Student: Which residue stands out at this site on the C-terminal domain of the bacterial capsule assembly protein CapF?

Tutor: A loop proline, which three aromatic side chains of the starting nanobody touch. Every structure and binding effect we discuss is computed, and none is measured.

Student: Here are the sequences, with nanobody positions numbered straight along the chain.

Target: MLEIFELADTGDARGSSFGPPPDFFAERFPLGDLHLTTVLPGAVRGNHFHLERHELLTVLSTGPWSLHWDEGEGTAVHTRAFGPGAVLIRVPLRASHAVRNDGTTPLQVIGMTDGPFDPARPDAYPRDVV

Starting nanobody: QVQLQESGGGLVQAGGSLRLSCAASGRTSSIYVIGWFRKAPGKEREFVAAILLSSGYLYYADSVKGRFAFSRDNAKNTVYLQMNSLKPEDTAVYYCVALLEPGLGSGARGSYDYWGQGTQVTVSS

In silico complex, binder last:
């Protein structure tokens, strides 16, 4: 199942600071790839799922945004709205997912997968959830 | 939309060289990966070479490493495949392919979003 972790801001006068829960990496995540994207106001990123690569997403936003996802083909679509802050998301295989920027400022998404990009057989399959 | 147009195919003797070109037009700023596949008669299509545009990192199939060289000319939105030391086994239709950035394309992922019409390469013994 897709897991959502809203991260606490432990920053100070110099700015925000966010980190995962203490035991988040008790189960190891072998990092195979890293992808950084900006989502402009009104834009959607995602609407895809993976068959072989598990994914961790971190969303950093200064405004409102939403996460949209399913649990596999033919399953219900879930939607959850968020405000400013940071959210870490553990995406299982076959779960299509998308981030929509509902605000007026850009937001940032850091995607990490547990396997490298394979140009002979790209592992991203479309299914719209928003 | 992205349009891909290949050129540079032809007939060449074994041991010879050819240079394939692929001109990209349309919404080329959204291209994440651009590269080459080939299809020989009676065989499934086969990955040849590609570039990941964000990093410039080049990928080659094991069967062509050391013989084929990928390059690009950003001013012309064109990529090239220099094919040296050609073998009869390299005989195929070569397709230019493009994959869009995640979230921008809604085509069949697990496959490239855009394919050119192909250019024939024939290597005679």
């Amino acid at each position: 199942m897709l897991e959502i972790f809203e991260l606490a801001d432990t920053g100070d006068a110099r700015g925000s600071s966010f980190g995962p829960p203490p035991d988040f990496f008790a189960e190891r995540f072998p990092l195979g790839d890293l992808h950084l994207t900006t989502v402009l106001p009104g834009a959607v990123r995602g609407n895809h799922f993976h068959l072989e690569r598990h994914e961790l997403l971190t969303v950093l936003s200064t405004g409102p945004w939403s996460l949209h996802w399913d649990e596999g083909e033919g399953t219900a679509v879930h939607t959850r709205a968020f405000g400013p802050g940071a959210v870490l998301i553990r995406v299982p295989l076959r779960a299509s997912h998308a981030v929509r920027n509902d605000g007026t400022t850009p937001l940032q998404v850091i995607g990490m997968t547990d396997g490298p990009f394979d140009p002979a057989r790209p592992d991203a399959y479309p299914r719209d959830v928003v | 939309q992205v349009q891909l147009q290949e050129s540079g195919g032809g007939l060449v003797q074994a041991g010879g060289s050819l240079r394939l070109s692929c001109a990209a037009s349309g919404r080329t700023s959204s291209i994440y990966v651009i590269g080459w596949f080939r299809k020989a008669p009676g065989k499934e299509r086969e990955f040849v070479a590609a570039i990941l545009l964000s990093s410039g990192y080049l990928y080659y199939a094991d069967s062509v490493k050391g013989r084929f060289a990928f390059s690009r000319d950003n001013a012309k939105n064109t990529v090239y495949l220099q094919m040296n030391s050609l073998k009869p086994e390299d005989t195929a239709v070569y397709y230019c392919v493009a994959l869009l950035e995640p979230g921008l394309g809604s085509g069949a992922r697990g496959s490239y979003d855009y394919w050119g019409q192909g250019t024939q390469v024939t290597v005679s013994s």

Tutor: That proline is the target's Pro119, met by the binder's Phe47, Tyr59 and Tyr112. Each candidate is compared with the working design, the best one so far.

Student: The binder's CDR2 Tyr59 rests on target Pro119, and its CDR3 Ala108 grazes target Pro126. Could Y59D with A108V weaken the interaction?

Tutor: Yes, it likely does, and no reliable pose emerges. A charged aspartate seems a poor cover for a proline ring, though the valine may share the blame.

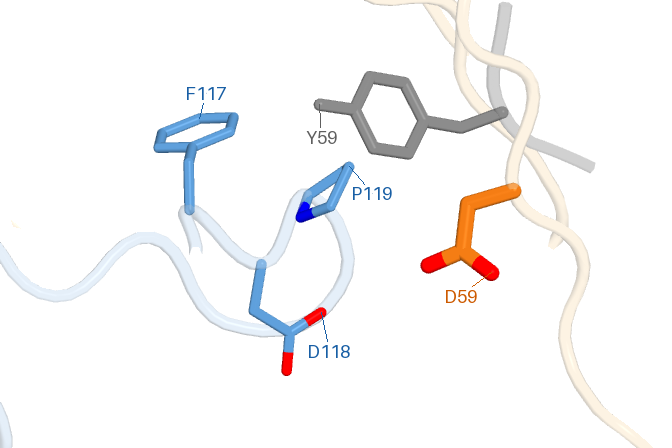
Y59D near target Phe117, Asp118 and Pro119, with old side chains gray, new ones orange and target residues blue. The close-ups each come from a single predicted structure, whose polar contacts are dashed; the description keeps to bonds found in a majority of the models.

Student: The binder's CDR2 Ala50 only brushes target Pro119, beside Tyr59. Is binding lost with A50L and Y59F?

Tutor: Yes, predicted binding declines, and the placement is uncertain. Phenylalanine keeps the ring, so crowding by leucine or the missing hydroxyl could be responsible.

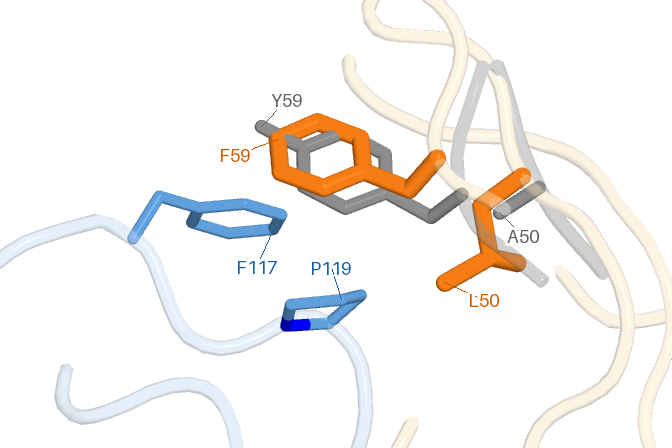
A50L and Y59F near target Phe117 and Pro119.

Student: In the binder's CDR3, Gly107 skims target Pro126, and Gly110 makes a backbone hydrogen bond with target Ala124. Are G107T and G110Y predicted to strengthen or weaken binding?

Tutor: To weaken it, with no dependable pose. Glycine permits tight turns and close backbone approaches, which larger residues may obstruct.

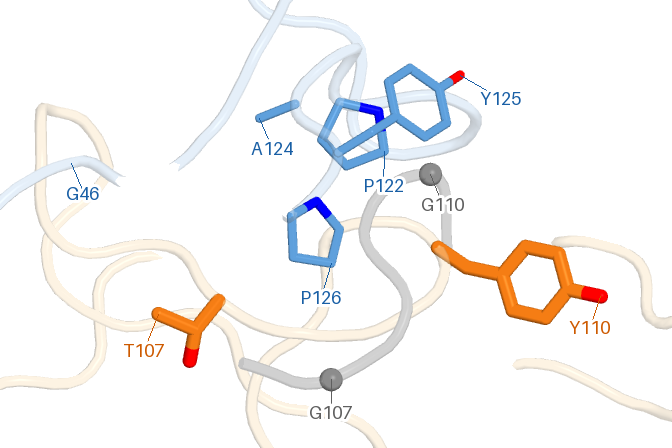
G107T and G110Y near target Ala124, Tyr125 and Pro126.

Student: The binder's CDR1 Tyr32 lies against target His35. Its CDR3 Tyr112 packs against target Pro119 and Pro122 and hydrogen-bonds to the Pro119 backbone. What is the expected effect of Y32F with Y112V?

Tutor: Diminished binding, without a trustworthy pose. Valine has neither the ring nor the hydroxyl, so I suspect it more than the milder Y32F.

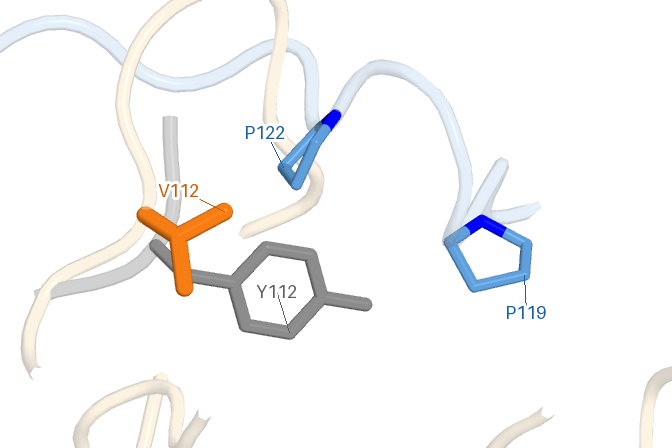
Y112V laid onto the earlier pose, near target Pro119 and Pro122.

Student: The binder's CDR2 Leu52 has no lasting contact, while Tyr59 sits on target Pro119. Could L52R with Y59M weaken the interaction?

Tutor: Unlikely; it should strengthen it, and this becomes the working design. Arg52 forms a salt bridge with target Asp33 and a hydrogen bond to the Leu34 backbone. Met59 covers target Phe117 and Pro119, although binder Arg109 stops packing on target Pro126. The charge pair is a plausible cause, but neither substitution is tested alone.

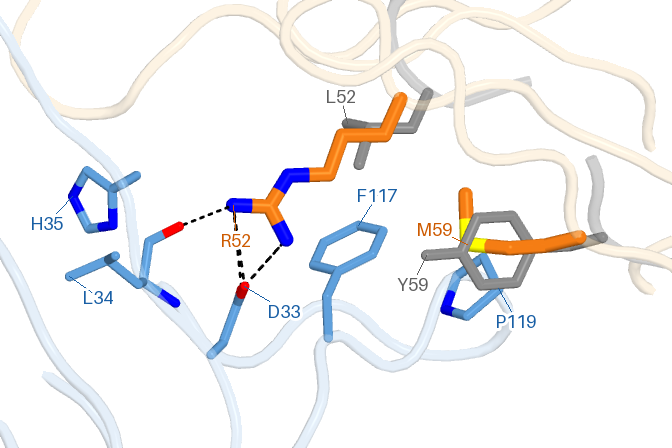
L52R and Y59M near target Asp33, Leu34, Phe117 and Pro119.

Student: Binder Tyr32 now leans on target Phe117, and Tyr112 still holds the two prolines. Is binding lost with Y32L and Y112W?

Tutor: Yes, predicted binding falls sharply, and no convincing pose remains. Tryptophan may fit poorly in the tyrosine's place, or leucine may miss the aromatic packing.

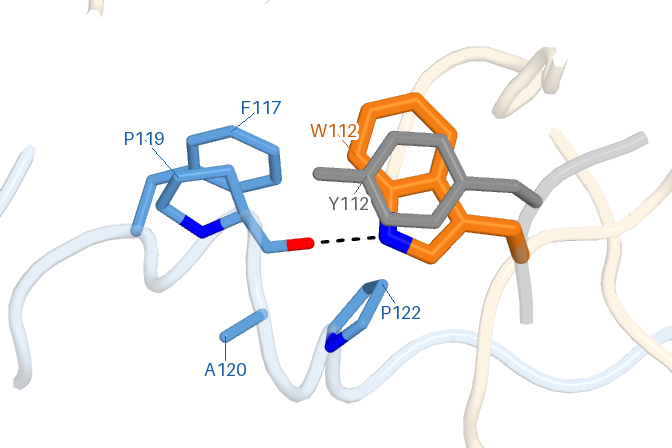
Y112W near target Phe117, Pro119, Ala120 and Pro122.

Student: The binder's CDR3 Gly103 shares a backbone hydrogen bond with target Gly46. Is G103Y predicted to strengthen or weaken binding?

Tutor: To strengthen it, so it joins the working design. Tyr103 hydrogen-bonds to target Asp33 and packs against His35 and Thr113. Its ring and hydroxyl apparently suit this partly polar surface enough to outweigh losing the Gly46 bond, binder Arg52's bond to target Leu34, and binder Met59's contact with target Phe117.

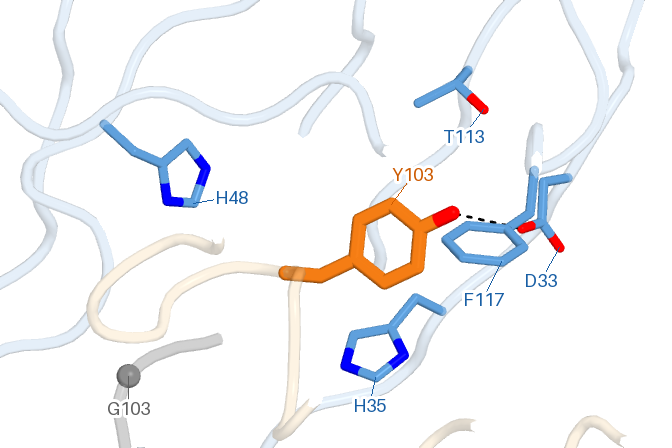
G103Y near target Asp33, His35 and Thr113, with the old binder laid onto the new pose.

Student: Binder Ala108 just reaches target Ala124, whose backbone pairs with binder Gly110. What should we expect from A108G with G110R?

Tutor: Greatly diminished binding is expected, with no settled pose. Arginine may disrupt that close backbone pairing, while an extra glycine could loosen the loop.

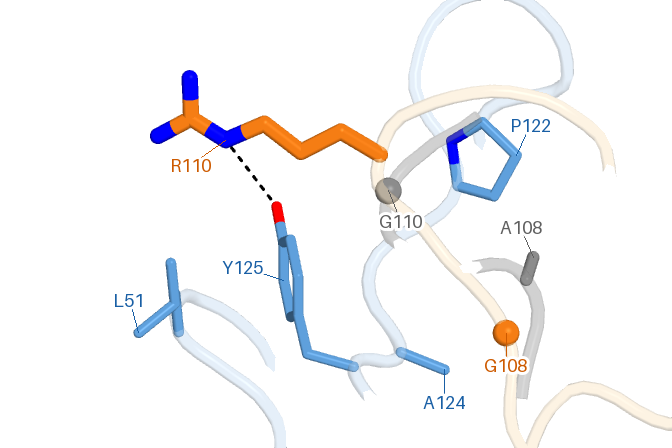
A108G and G110R near target Pro122, Ala124 and Tyr125.

Student: In the binder's CDR3, Glu101 has a salt bridge with target Arg45 and a hydrogen bond to His35, while Ser111 grazes target Pro122. Could E101D with S111T weaken the interaction?

Tutor: Unlikely; it should strengthen it, and both carry forward. Yet Asp101 gives up both bonds and merely brushes His35, and Thr111 still only grazes Pro122. Binder Met59 regains target Phe117, but the contacts don't really explain the gain.

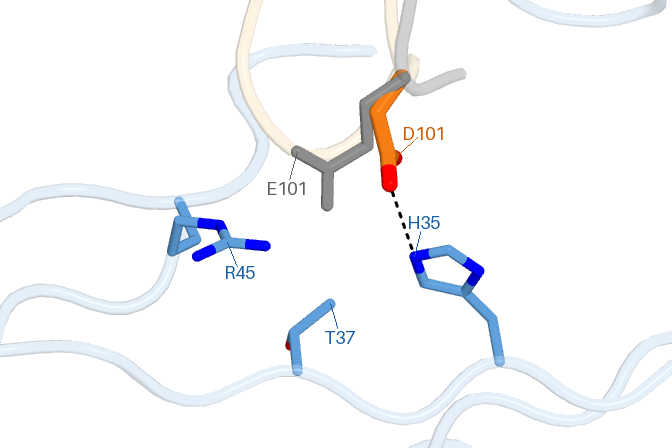
E101D near target His35, Thr37 and Arg45.

Student: Binder Arg109 lightly touches target Tyr125 and Pro126, and Gly110 now skims target Arg121, Pro122, Ala124 and Tyr125. Is binding lost with R109M and G110R?

Tutor: Yes, predicted binding declines steeply. Met109 brushes target Ala124 and Pro126, Arg110 packs on target Tyr125, and binder Tyr103 picks up target Arg45, so the contacts don't account for it. Every candidate replacing Gly110 fares worse, suggesting a need for glycine, though each has a second substitution.

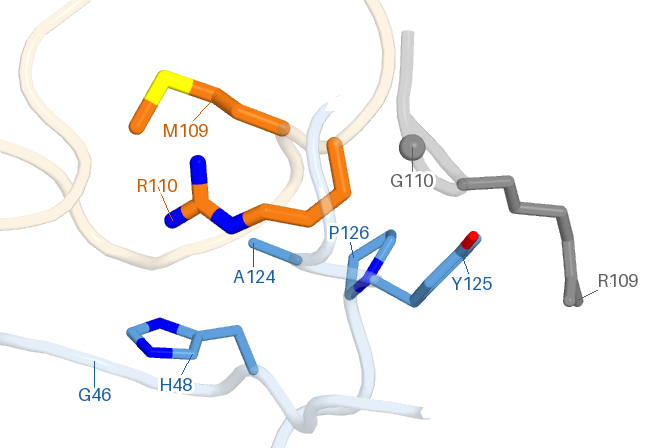
R109M and G110R near target Ala124, Tyr125 and Pro126, with the old binder laid onto the new pose.

Student: Binder Met59 covers target Phe117 and Pro119, and Ser106 in CDR3 has no stable partner. Are M59Y and S106P predicted to strengthen or weaken binding?

Tutor: To strengthen it greatly, giving a new working design. The restored Tyr59 covers the same two residues, and Pro106 packs against target Pro126. Binder Tyr103 gains a hydrogen bond to target Arg53, and binder Leu104 settles on target Thr37. Proline may stiffen CDR3 in a useful shape, though the tyrosine could contribute too.

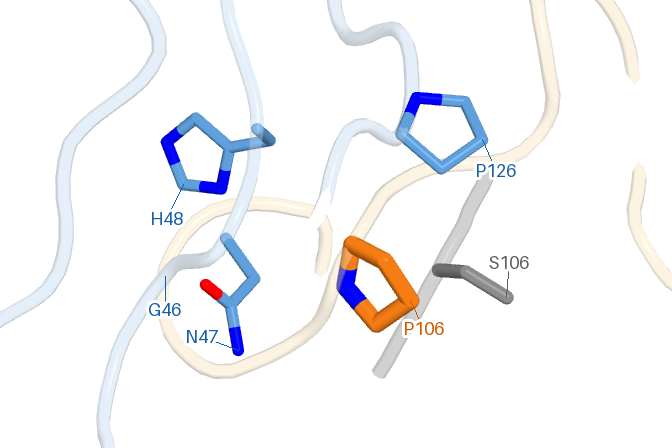
S106P near target Gly46, Asn47, His48 and Pro126.

Student: Binder Leu104 packs against target Thr37 and Arg45 and pairs backbones with Gly46, while Tyr112 keeps its prolines and hydrogen bond. What is the expected effect of L104Y with Y112W?

Tutor: Much weaker binding. Both new residues keep the same contacts, which leaves the drop unexplained. The larger rings may simply fit less comfortably.

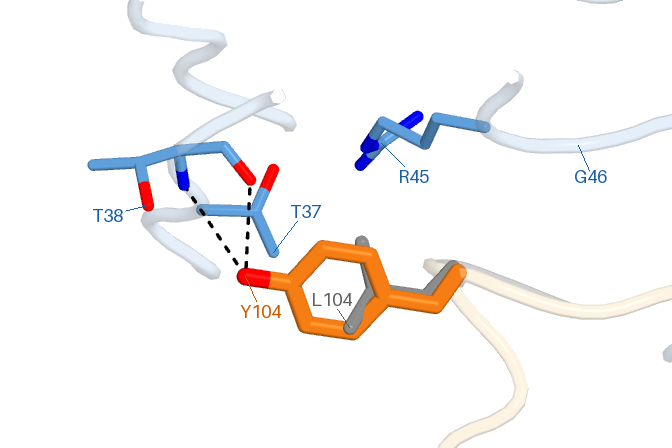
L104Y near target Thr37, Thr38, Arg45 and Gly46.

Student: Binder Arg109 now pairs backbones with target Ala124 and lies on Pro126, and Tyr112 spans target Pro119 and Pro122. Could R109I with Y112L weaken the interaction?

Tutor: Yes, probably severely, and the pose becomes unreliable. Leucine cannot supply tyrosine's side-chain hydrogen bond, and branched isoleucine may disturb the backbone pairing.

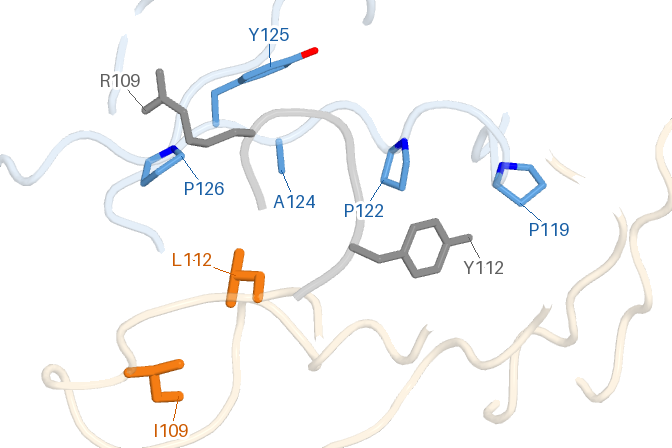
R109I and Y112L laid onto the earlier pose, near target Pro119, Pro122, Ala124 and Pro126.

Student: Binder Leu104 meets target Thr37, Arg45 and Gly46, and Arg109 meets target Ala124 and Pro126. Is binding lost with L104M and R109Q?

Tutor: Yes, predicted binding drops heavily. Met104 keeps only Arg45, and Gln109 only Pro126. Binder Pro102 also loses its backbone hydrogen bond to target His48, and binder Pro106 leaves Pro126. Such scattered losses suggest that CDR3 shifts as a whole.

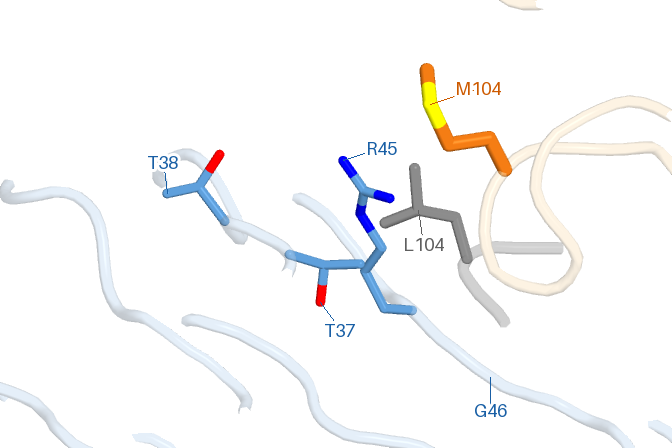
L104M near target Thr37, Thr38, Arg45 and Gly46.

Student: Binder Tyr32 rests on target Phe117, and the backbone of Gly105 in CDR3 hydrogen-bonds to target His48. Are Y32Q and G105D predicted to strengthen or weaken binding?

Tutor: To weaken it greatly, leaving no credible pose. Glutamine removes an aromatic partner for Phe117, and aspartate may strain or crowd the turn.

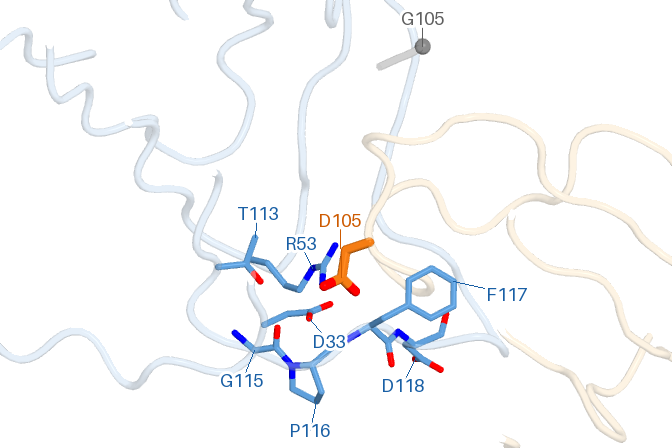
G105D laid onto the earlier pose, with target Asp33, Arg53 and Phe117 among the residues drawn.

Student: Which design comes out best overall?

Tutor: The one carrying L52R, E101D, G103Y, S106P and S111T, with Tyr59 restored. It is predicted to bind far better than the start, with a confidently modelled interface.

Its sequence is: QVQLQESGGGLVQAGGSLRLSCAASGRTSSIYVIGWFRKAPGKEREFVAAIRLSSGYLYYADSVKGRFAFSRDNAKNTVYLQMNSLKPEDTAVYYCVALLDPYLGPGARGTYDYWGQGTQVTVSS

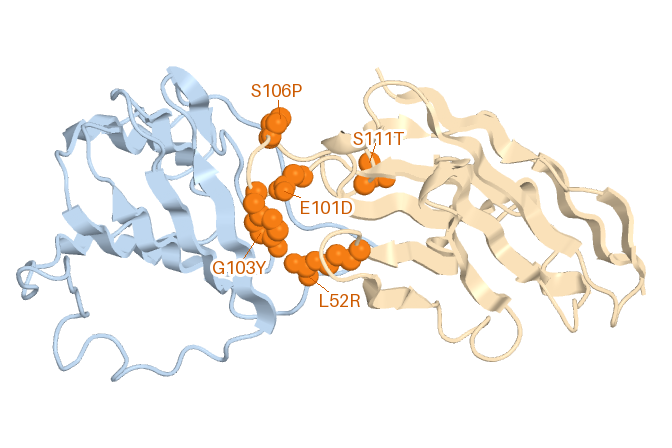
The whole final complex, with the target pale blue, the binder pale orange and side chains that differ from the start as orange spheres.

Student: So what does this target want from a binder?

Tutor: The predictions favor aromatic and nonpolar cover for the target's Phe117, Pro119, Ala120 and Pro122, supplied by the binder's Tyr32, Val33, Phe37, Phe47, Tyr59, Leu99 and Tyr112. They favor arginine at binder position 52 facing target Asp33, and tyrosine at 103 reaching target His35 and Arg53. In CDR3 they also favor leucine at 104 against target Thr37 and Arg45, with proline at 106 and arginine at 109 on target Pro126. That loop's backbone should stay free to hydrogen-bond with target Gly46, His48 and Ala124.

They disfavor replacing the binder's Tyr32, Leu104, Arg109 or Tyr112, adding side chains at Gly105, Gly107 or Gly110, and putting aspartate at 59. Those warnings all come from paired substitutions, so each position's own share remains uncertain.